# Sequence changes in a nanobody against a four helix bundle protein

The target was a four helix bundle protein from a *Chloroflexota* bacterium.

Target sequence: MSDYRNLKVWYQTLDFVARVYEITSEFPAREQYGLTSQIRRAATSIALNIAEGATSGYNSEYARFLRIAIRSANEVSAGFEIAKRLKFCSSEDAQSQINAADHIAAMLQALIKSLGKVSENQELYDATSFPQEHLEIIDE

Starting binder, a nanobody numbered sequentially along its chain: EVKLVESGGGLVQPGGSLRLSCAASGSNSRLSWMGWYRQTPGKQRDLVADIHYLGIARYGDSVKGRFTISRDNTKNTVYLQMNSLKPEDTAVYYCYGSDFDLREYWGQGTQVTVSS

The two are predicted to dock like this:
């Protein structure tokens, strides 16, 4: 069974989600069910799609879920661009989350690329067995 | 800004051991990942090992089984125990860290030389 808990990008995403919740807690209370909720949903969707893709059993389905995670990362980035323009948080905090979201998206693109190198045979694939040259897989 | 300071490099004979240390200091010196990369002249920096704040470690293929990484979160310090050293391990070893906003920090490097 694939264990996404062996992926560095999994922990980077969890750290990112926690930071998003911290920064969006500074948004005006009137946004609780508006932009705050929308950004938080997009951020958690990144983690959930990594996990669902990793347990799907096929590289093509894994890549599909990772692309959804990338779109969610882009949604977080756009949400913070909106928050920056509306001054819901400091420009520095907004920009740091835009940059972090872009970094997560890039890591997920690299993961997708590594799956393509392995999945040309189209066999059932253990999602915890990734090529080491793109994302270091945690042994043990 | 976070500052990373390495120590523990030096000259050692093949088969010997060294222990590297790296301390993080400065404002917001709480780091999610800490670790070590190494570089020989004319080549890219390669991952040696890194370790997450929660204790999850990764190792480069050439050092698995010989090197052990650990960290002390109360001291913001990461350690690399290098055993069974080979001439191929000769390099400048750079401390690496990333914070919870995924910003990256690098130390100045410490030389490790494995030679008879």
């Amino acid at each position: 069974m694939s264990d996404y808990r062996n992926l560095k990008v999994w922990y980077q995403t969890l750290d990112f989600v926690a930071r998003v919740y911290e920064i969006t807690s500074e948004f005006p209370a009137r946004e609780q069910y508006g932009l705050t909720s929308q950004i938080r949903r997009a951020a958690t969707s990144i983690a959930l799609n990594i996990a669902e893709g990793a347990t799907s059993g096929y590289n093509s389905e894994y890549a599909r879920f990772l692309r959804i995670a990338i779109r969610s990362a882009n949604e977080v980035s756009a949400g913070f661009e909106i928050a920056k323009r509306l001054k819901f948080c400091s420009s520095e905090d907004a920009q740091s989350q835009i940059n972090a979201a872009d970094h997560i998206a890039a890591m997920l693109q690299a993961l997708i690329k590594s799956l393509g190198k392995v999945s040309e045979n189209q066999e059932l694939y253990d999602a915890t067995s990734f090529p080491q040259e793109h994302l270091e897989i945690i042994d043990e | 800004e976070v500052k990373l300071v390495e120590s523990g490099g030096g000259l050692v004979q093949p088969g010997g051991s060294l222990r590297l240390s790296c301390a993080a200091s400065g404002s917001n010196s709480r780091l999610s990942w800490m670790g070590w990369y190494r570089q020989t002249p004319g080549k890219q920096r390669d991952l040696v090992a890194d370790i997450h704040y929660l204790g999850i470690a990764r190792y480069g293929d050439s050092v698995k089984g010989r090197f052990t990484i650990s960290r002390d979160n109360t001291k913001n310090t990461v350690y690399l125990q290098m055993n069974s050293l080979k001439p191929e391990d000769t390099a400048v070893y750079y401390c690496y860290g990333s914070d919870f906003d995924l910003r990256e920090y690098w130390g100045q490097g410490t030389q490790v030389t494995v030679s008879s």

All structures and all changes in binding described here were computed; none was measured in an experiment.

## 1. His52Phe

The first mutation was made in the second binding loop (CDR2) of the nanobody, where His52 was replaced by Phe. This exchanged a polar ring that can form hydrogen bonds for a purely hydrophobic one. The contacts of His52 could not be stated, because the starting binder had no reliably predicted placement on the target.

The predicted effect of His52Phe on binding was negative, and the starting design was kept. The placement of the variant was equally uncertain, so no contact could be held responsible for the loss.

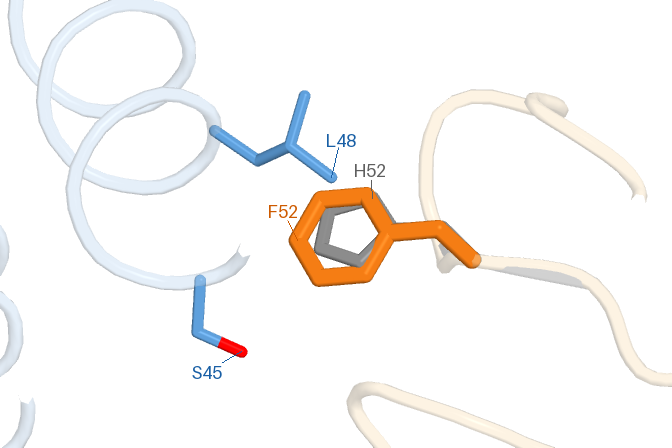
Close-up of His52Phe, with the old binder laid onto the new pose: the old side chain is gray, the new one orange, and target residues Ser45 and Leu48 are blue. In every panel, a dashed line is a polar contact in that particular model; the text follows the consensus of the predictions, so the two can differ.

## 2. Ser32His + Trp33Glu + Ala57Val

This design combined two mutations in the first loop (CDR1) with one in CDR2. Ser32 became a larger, polar His, Trp33 exchanged a broad aromatic ring for a negatively charged Glu, and Ala57 gained a little hydrophobic bulk as Val. What the three original residues touched was still unknown.

Ser32His + Trp33Glu + Ala57Val in the binder was expected to lower affinity for the target, so none of the three was carried forward. The new side chains had no dependable contacts either. The result therefore counted against the combination, without showing which member was at fault.

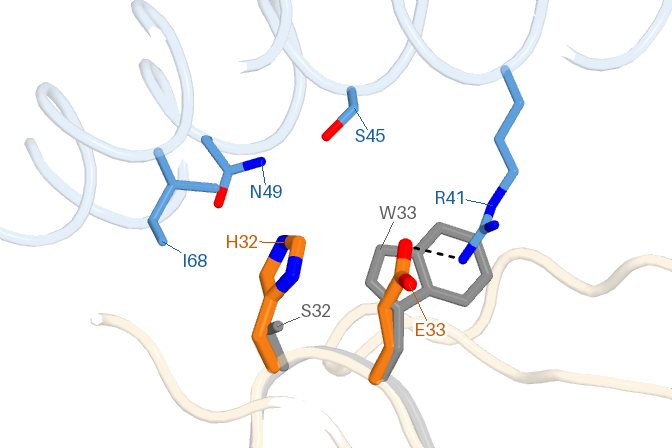
Close-up of Trp33Glu and Ser32His, with the old binder laid onto the new pose and target residues Arg41, Ser45, Asn49 and Ile68 drawn.

## 3. Arg58Tyr + Asp101Gly + Leu102Met

Here a positive charge in CDR2 was replaced by an aromatic ring (Arg58Tyr), and two neighbors in the third loop (CDR3) were changed. Asp101Gly removed a negatively charged side chain entirely, while Leu102Met kept a hydrophobic one of similar size. The prediction gave no firm contacts for the original residues.

For the Arg58Tyr + Asp101Gly + Leu102Met variant, predicted affinity for the target relative to the best design so far fell. The starting design remained the reference. Two charged side chains had been lost at once, but with the binder's position unresolved, the cause could not be assigned.

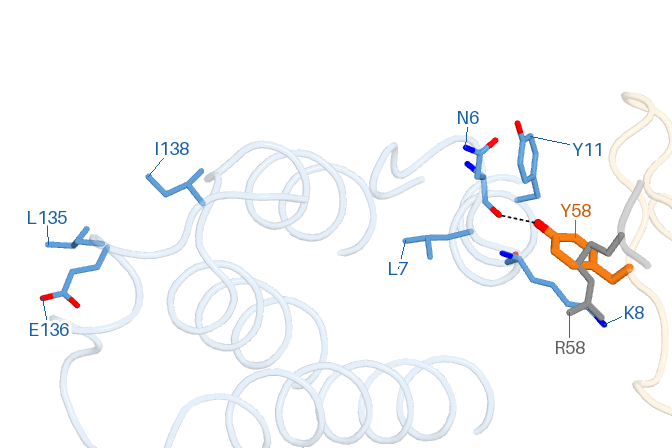
Close-up of Arg58Tyr, with target residues Asn6, Leu7, Lys8, Tyr11, Leu135, Glu136 and Ile138 drawn.

## 4. Asp101Trp

Asp101 in CDR3 was then changed alone. Trp replaced a small, negatively charged side chain with a large, mostly hydrophobic one. As before, the partners of Asp101 on the target were not known with any confidence.

The effect of Asp101Trp on binding was predicted to be negative, and Asp101 was retained. The variant gave no trustworthy set of contacts. As a single mutation, it did show that a large aromatic residue was predicted to be a poorer choice than Asp at this position in the starting design.

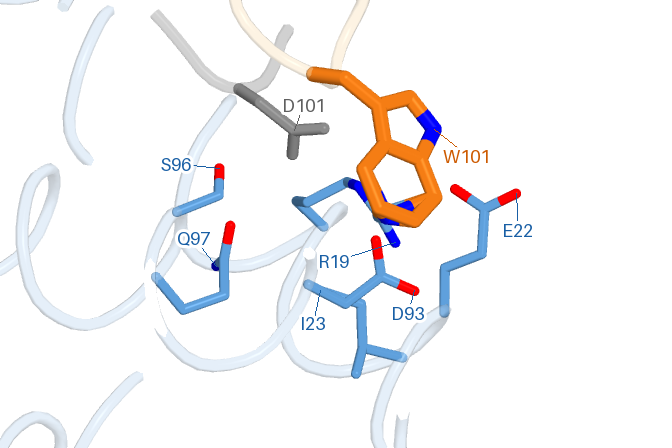
Close-up of Asp101Trp, with target residues Arg19, Glu22, Ile23, Asp93, Ser96 and Gln97 drawn.

## 5. Asp50Ser + Arg58Asn + Leu102Met

Two charged CDR2 residues were made neutral in this design: Asp50 became Ser and Arg58 became Asn. In CDR3, Leu102 was again replaced by Met. No reliable contacts were available for any of the three original side chains.

Asp50Ser + Arg58Asn + Leu102Met in the binder was predicted to lower affinity for the target. The mutations were dropped. The contacts remained unresolved after the change, so the loss could not be divided among the two missing charges and the altered hydrophobic residue.

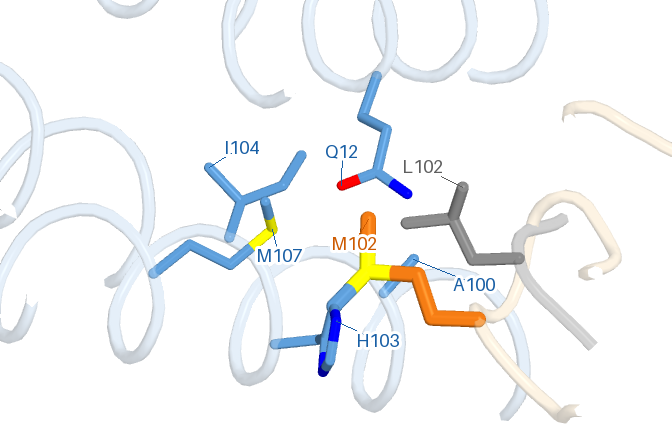
Close-up of Leu102Met, with target residues Gln12, Ala100, His103, Ile104 and Met107 drawn.

## 6. Ser32Lys + Arg58Glu

This pair altered the charge pattern of the binding loops. Ser32Lys added a positive charge in CDR1, and Arg58Glu turned a positive charge in CDR2 into a negative one. Neither original residue had an established partner on the target.

For the Ser32Lys + Arg58Glu variant, affinity for the target was predicted to fall relative to the best design so far. The starting sequence was retained once more. Neither new charge could be matched to a partner with confidence, and the contacts offered no explanation.

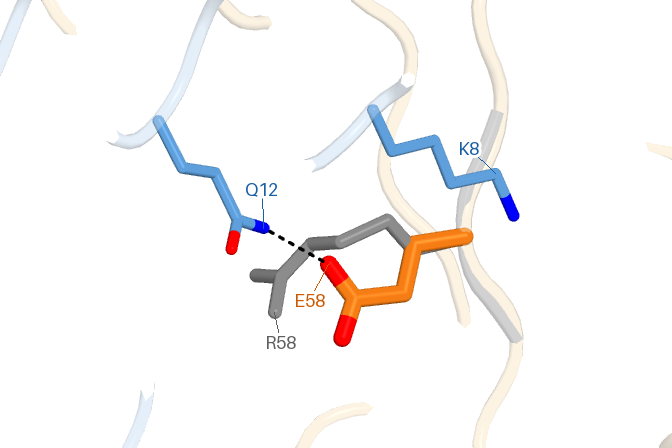
Close-up of Arg58Glu, with the old binder laid onto the new pose and target residues Lys8 and Gln12 drawn.

## 7. Ser98Glu

Ser98, near the beginning of CDR3, was replaced by Glu. The mutation exchanged a short, neutral side chain for a longer, negatively charged one. In the starting design, the surroundings of Ser98 were unresolved.

The predicted effect of Ser98Glu on binding was strongly positive, and Glu98 was carried forward in the new best design. The binder now had a confident predicted placement. Glu98 formed a salt bridge with the target's Lys8, and it also hydrogen-bonded to and packed against the target's Gln12. The likely reason for the gain was the pairing of a negative side chain with the positive Lys8.

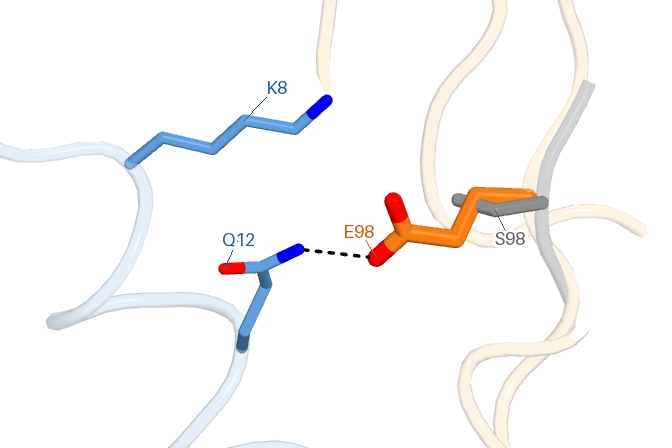
Close-up of Ser98Glu, with target residues Lys8 and Gln12 drawn.

## 8. Asp101Glu

With a defined interface, the role of Asp101 could be described. This CDR3 residue formed a salt bridge with the target's Arg19 and a hydrogen bond to its Gln97. Asp101Glu kept the negative charge but lengthened the side chain.

Asp101Glu in the binder was expected to lower affinity for the target, and Asp101 was kept. Glu101 preserved the salt bridge with Arg19 and packed against the target's Ser96, but the hydrogen bond to Gln97 was gone. The binder's Phe100 also lost its packing on Arg19. Charge alone was apparently not enough here; the shorter Asp seemed to suit the site better.

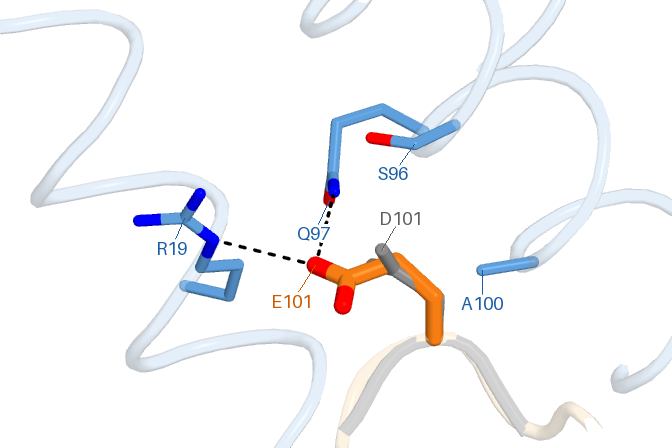
Close-up of Asp101Glu, with the old binder laid onto the new pose and target residues Arg19, Ser96, Gln97 and Ala100 drawn.

## 9. Glu98Met

This mutation returned to the CDR3 residue that bridged to Lys8 and both hydrogen-bonded to and packed on Gln12. Met is of comparable length to Glu but carries no charge.

For the Glu98Met variant, predicted affinity for the target relative to the best design so far fell sharply, and Glu98 stayed in place. Met98 still packed against Gln12, but the salt bridge and the hydrogen bond were absent, and the binder shifted on the target. Hydrophobic packing probably could not make up for the lost charge and polarity.

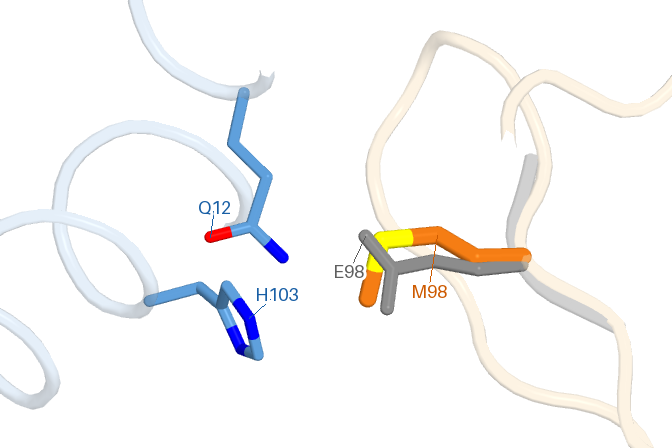
Close-up of Glu98Met, with the old binder laid onto the new pose and target residues Gln12 and His103 drawn.

## 10. Leu102Lys

Leu102, at the end of the CDR3 contact region, packed against Gln12, Ala100, His103 and Ile104 of the target. Leu102Lys replaced this hydrophobic side chain with a long, positively charged one.

The effect of Leu102Lys on binding was predicted to be strongly negative, and Leu102 was retained. The variant no longer had a reliable placement, so contacts for Lys102 could not be given. A plausible reason was the cost of placing a charge where Leu had packed against nonpolar residues such as Ala100 and Ile104.

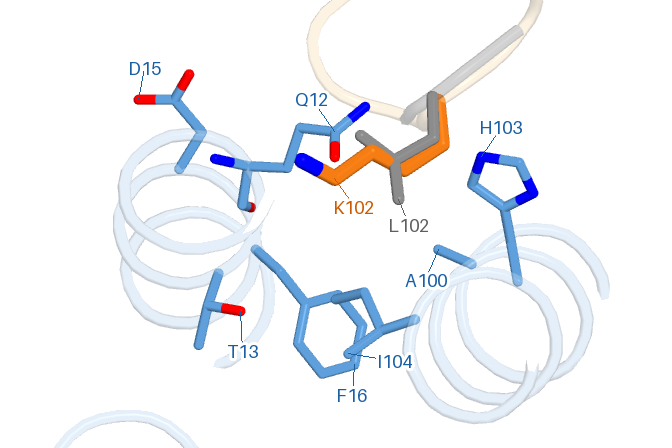
Close-up of Leu102Lys, with the variant laid onto the earlier design's pose and target residues Gln12, Thr13, Asp15, Phe16, Ala100, His103 and Ile104 drawn.

## 11. Ala57Thr + Phe100Trp

Ala57 in CDR2 had no lasting contact with the target, whereas Phe100 in CDR3 packed against the target's Asp15 and Arg19. Ala57Thr added a small polar side chain, and Phe100Trp enlarged an aromatic one.

Ala57Thr + Phe100Trp in the binder was predicted to raise affinity for the target, and both mutations were carried forward. Thr57 still made no lasting contact, and Trp100 was seen packing only on Asp15. The listed contacts therefore did not explain the improvement, and the two mutations could not be credited separately.

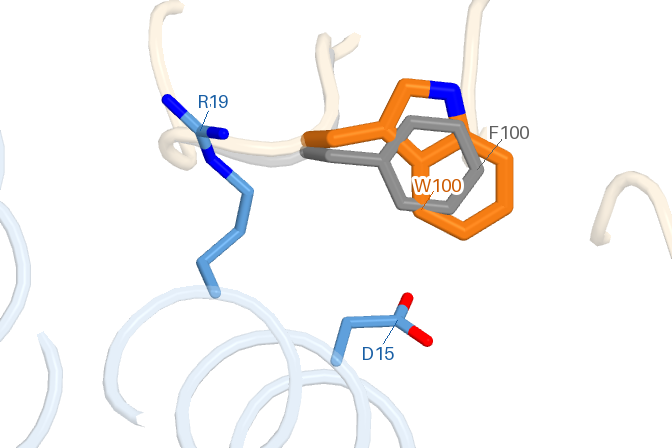
Close-up of Phe100Trp, with target residues Asp15 and Arg19 drawn.

## 12. Leu31Met + Trp33Phe

Both mutations lay in CDR1. Leu31 had no stable contact with the target, while Trp33 packed on its Lys8 and Tyr11. Leu31Met kept a hydrophobic side chain, and Trp33Phe kept an aromatic ring but made it smaller.

For the Leu31Met + Trp33Phe variant, affinity for the target relative to the best design so far was predicted to fall sharply. Leu31 and Trp33 were restored. The placement became unreliable, and such conservative changes gave no obvious chemical reason for so large a loss.

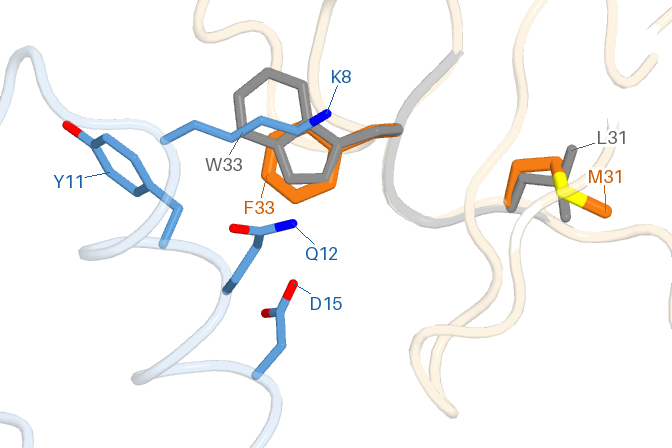
Close-up of Trp33Phe and Leu31Met, with the variant laid onto the earlier design's pose and target residues Lys8, Tyr11, Gln12 and Asp15 drawn.

## 13. Trp33Phe + Asp50Leu

Trp33Phe was tried again, now with a CDR2 mutation. Trp33 packed on the target's Lys8 and Tyr11, and Asp50 formed a salt bridge with the same Lys8. Asp50Leu replaced that negative charge with a hydrophobic side chain.

The predicted effect of Trp33Phe + Asp50Leu on binding was strongly negative, and neither mutation was kept. No dependable contacts remained for Phe33 or Leu50. Loss of the negative partner for Lys8 may have contributed, although the pair did not isolate it.

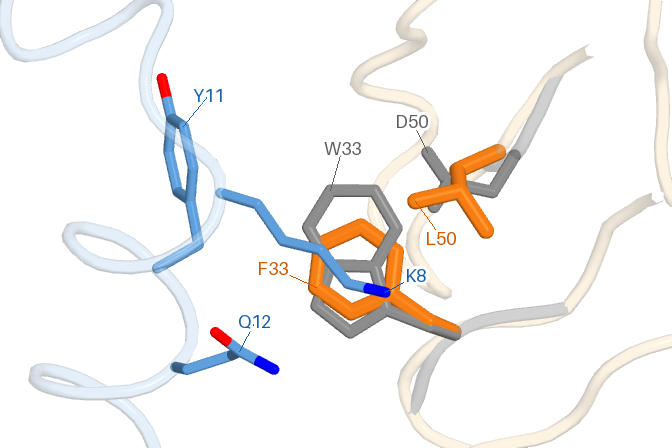
Close-up of Trp33Phe and Asp50Leu, with the variant laid onto the earlier design's pose and target residues Lys8, Tyr11 and Gln12 drawn.

## 14. Trp33Phe + Tyr53Arg + Ile56Pro

Trp33Phe was next combined with two CDR2 mutations. Trp33 packed on Lys8 and Tyr11 of the target, Ile56 packed on Tyr11, and Tyr53 had no stable contact. Tyr53Arg introduced a positive charge, and Ile56Pro introduced a more rigid residue.

Trp33Phe + Tyr53Arg + Ile56Pro in the binder was expected to raise affinity for the target, and all three mutations were carried forward. The binder shifted. Phe33 packed on Lys8, Tyr11 and Gln12, Arg53 formed a salt bridge with Asp15, and Pro56 kept the contact with Tyr11. Elsewhere in the binder, Arg30 bridged to the target's Glu22 despite lying near its Arg19, and Ser32 hydrogen-bonded to Asp15. In exchange, Arg58 no longer packed on Lys8, Asp101 on Ser96, or Leu102 on Ala100. The new opposite-charge pairs probably helped, but no single mutation could be credited.

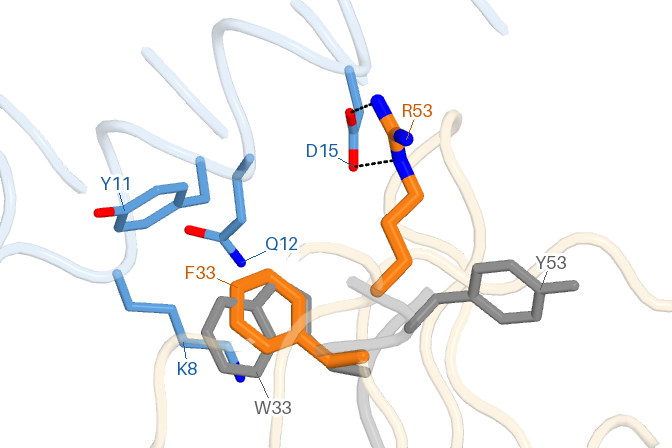
Close-up of Trp33Phe and Tyr53Arg, with target residues Lys8, Tyr11, Gln12 and Asp15 drawn.

## 15. Phe33Ile + Trp100Phe

This design altered two aromatic residues. Phe33 in CDR1 packed on the target's Lys8, Tyr11 and Gln12, and Trp100 in CDR3 packed on its Asp15, Ala18 and Arg19. Phe33Ile removed a ring, while Trp100Phe reduced one.

For the Phe33Ile + Trp100Phe variant, predicted affinity for the target fell far below that of the best design so far, and both aromatic residues were restored. Ile33 touched only Lys8, and Phe100 lost Ala18. The salt bridges from the binder's Arg30 to Glu22 and from its Asp50 to Lys8 also disappeared. New contacts from Arg58 and Tyr96 to Lys8, and from Leu102 to Ala100, evidently did not compensate. Reduced aromatic surface was a likely contributor.

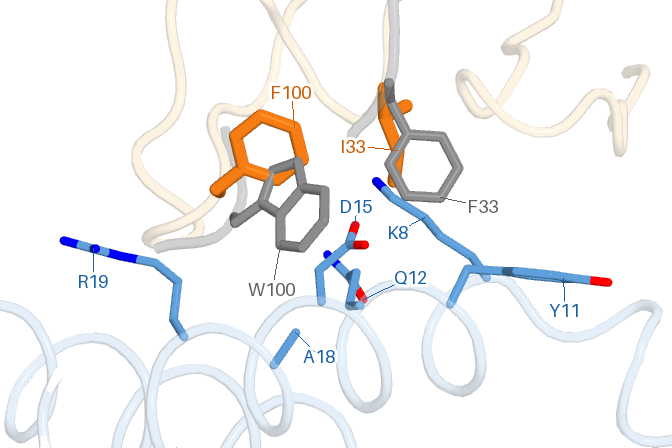
Close-up of Trp100Phe and Phe33Ile, with target residues Lys8, Tyr11, Gln12, Asp15, Ala18 and Arg19 drawn.

## 16. Ser32Phe + Tyr96Leu + Asp101Leu

Three polar or partly polar residues were replaced by hydrophobic ones. Ser32 in CDR1 hydrogen-bonded to and packed on the target's Asp15. In CDR3, Tyr96 made only marginal contact with Lys8, and Asp101 bridged to Arg19 and hydrogen-bonded to Gln97.

The effect of Ser32Phe + Tyr96Leu + Asp101Leu on binding was predicted to be strongly negative, and the previous residues were kept. The variant had no reliable placement. Leu101 could not pair with the positive Arg19, which may explain part of the loss, but the three mutations were not separated.

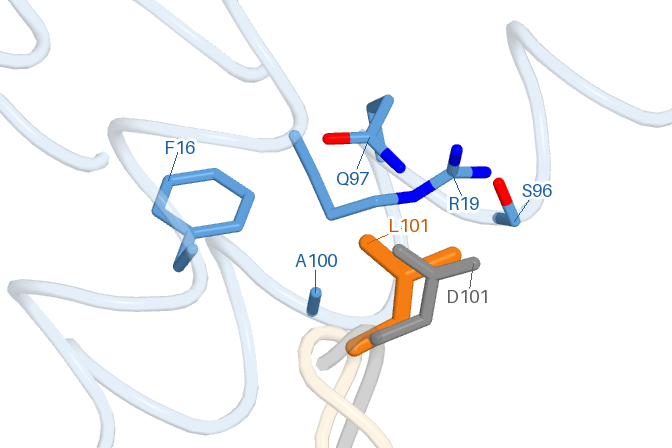
Close-up of Asp101Leu, with the variant laid onto the earlier design's pose and target residues Phe16, Arg19, Ser96, Gln97 and Ala100 drawn.

## 17. Ser32Asn + Phe33Leu + Leu102Asn

Ser32 hydrogen-bonded to and packed on the target's Asp15, Phe33 packed on Lys8, Tyr11 and Gln12, and Leu102 packed on Gln12, His103 and Ile104. Ser32Asn enlarged a polar side chain, Phe33Leu removed an aromatic ring, and Leu102Asn made a hydrophobic residue polar.

Ser32Asn + Phe33Leu + Leu102Asn in the binder was predicted to lower affinity for the target by a large margin, and none of the mutations was adopted. No dependable contacts could be described afterward. The polar Asn102 was probably a poor substitute for Leu beside Ile104, although the other two changes may also have contributed.

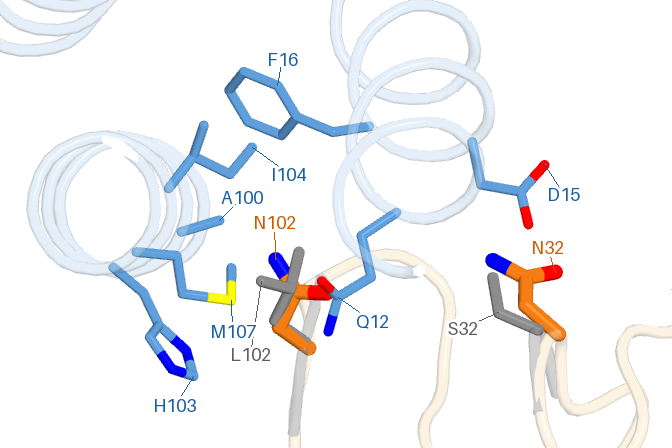
Close-up of Leu102Asn and Ser32Asn, with the variant laid onto the earlier design's pose and target residues Gln12, Asp15, Phe16, Ala100, His103, Ile104 and Met107 drawn.

## The best design overall

The best design overall was the one reached with Trp33Phe + Tyr53Arg + Ile56Pro, which also carried Ser98Glu, Ala57Thr and Phe100Trp. Its predicted affinity was far above that of the starting binder.

Final binder sequence: EVKLVESGGGLVQPGGSLRLSCAASGSNSRLSFMGWYRQTPGKQRDLVADIHRLGPTRYGDSVKGRFTISRDNTKNTVYLQMNSLKPEDTAVYYCYGEDWDLREYWGQGTQVTVSS

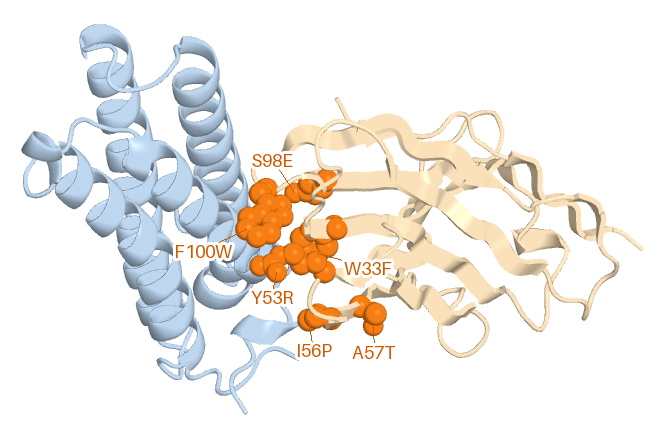
The whole final complex, with the target in pale blue, the binder in pale orange, and the side chains that differ from the start shown as orange spheres.

## What this target favors in a binder

The predictions favored negative charge opposite the target's Lys8. Glu98 was the best-supported example, because its gain and its loss were each tested alone. Asp50 met the same Lys8, but its replacements were tested only in combinations.

At position 101, the predictions favored Asp, facing Arg19 and Gln97. Trp and the longer Glu were each worse alone, and Gly and Leu failed within combinations. Position 102 favored a hydrophobic side chain against Gln12, His103 and Ile104. Lys failed alone, and Asn failed in company; Met was never tested separately.

Positions 33 and 100 favored aromatic residues. Phe33 succeeded only alongside Arg53 and Pro56, after two other combinations containing it had failed. The preference for Trp100 over Phe also rested on combined mutations.

Around Asp15, a positive residue at 53 and a small polar one at 32 appeared suitable, although neither was isolated. His52 also packed on Tyr11 and hydrogen-bonded to Asp15 in the final design, and Phe was predicted to be worse there in the starting binder. Pro56 maintained contact with Tyr11. Arg58 lay near the like-charged Lys8, yet designs replacing it with Tyr, Asn or Glu were all predicted to be worse, always with other changes present.

Overall, the predictions favored matching charges to Lys8, Asp15 and Arg19 while keeping position 102 hydrophobic. They advised against neutralizing Glu98, lengthening Asp101 or placing a charge at position 102.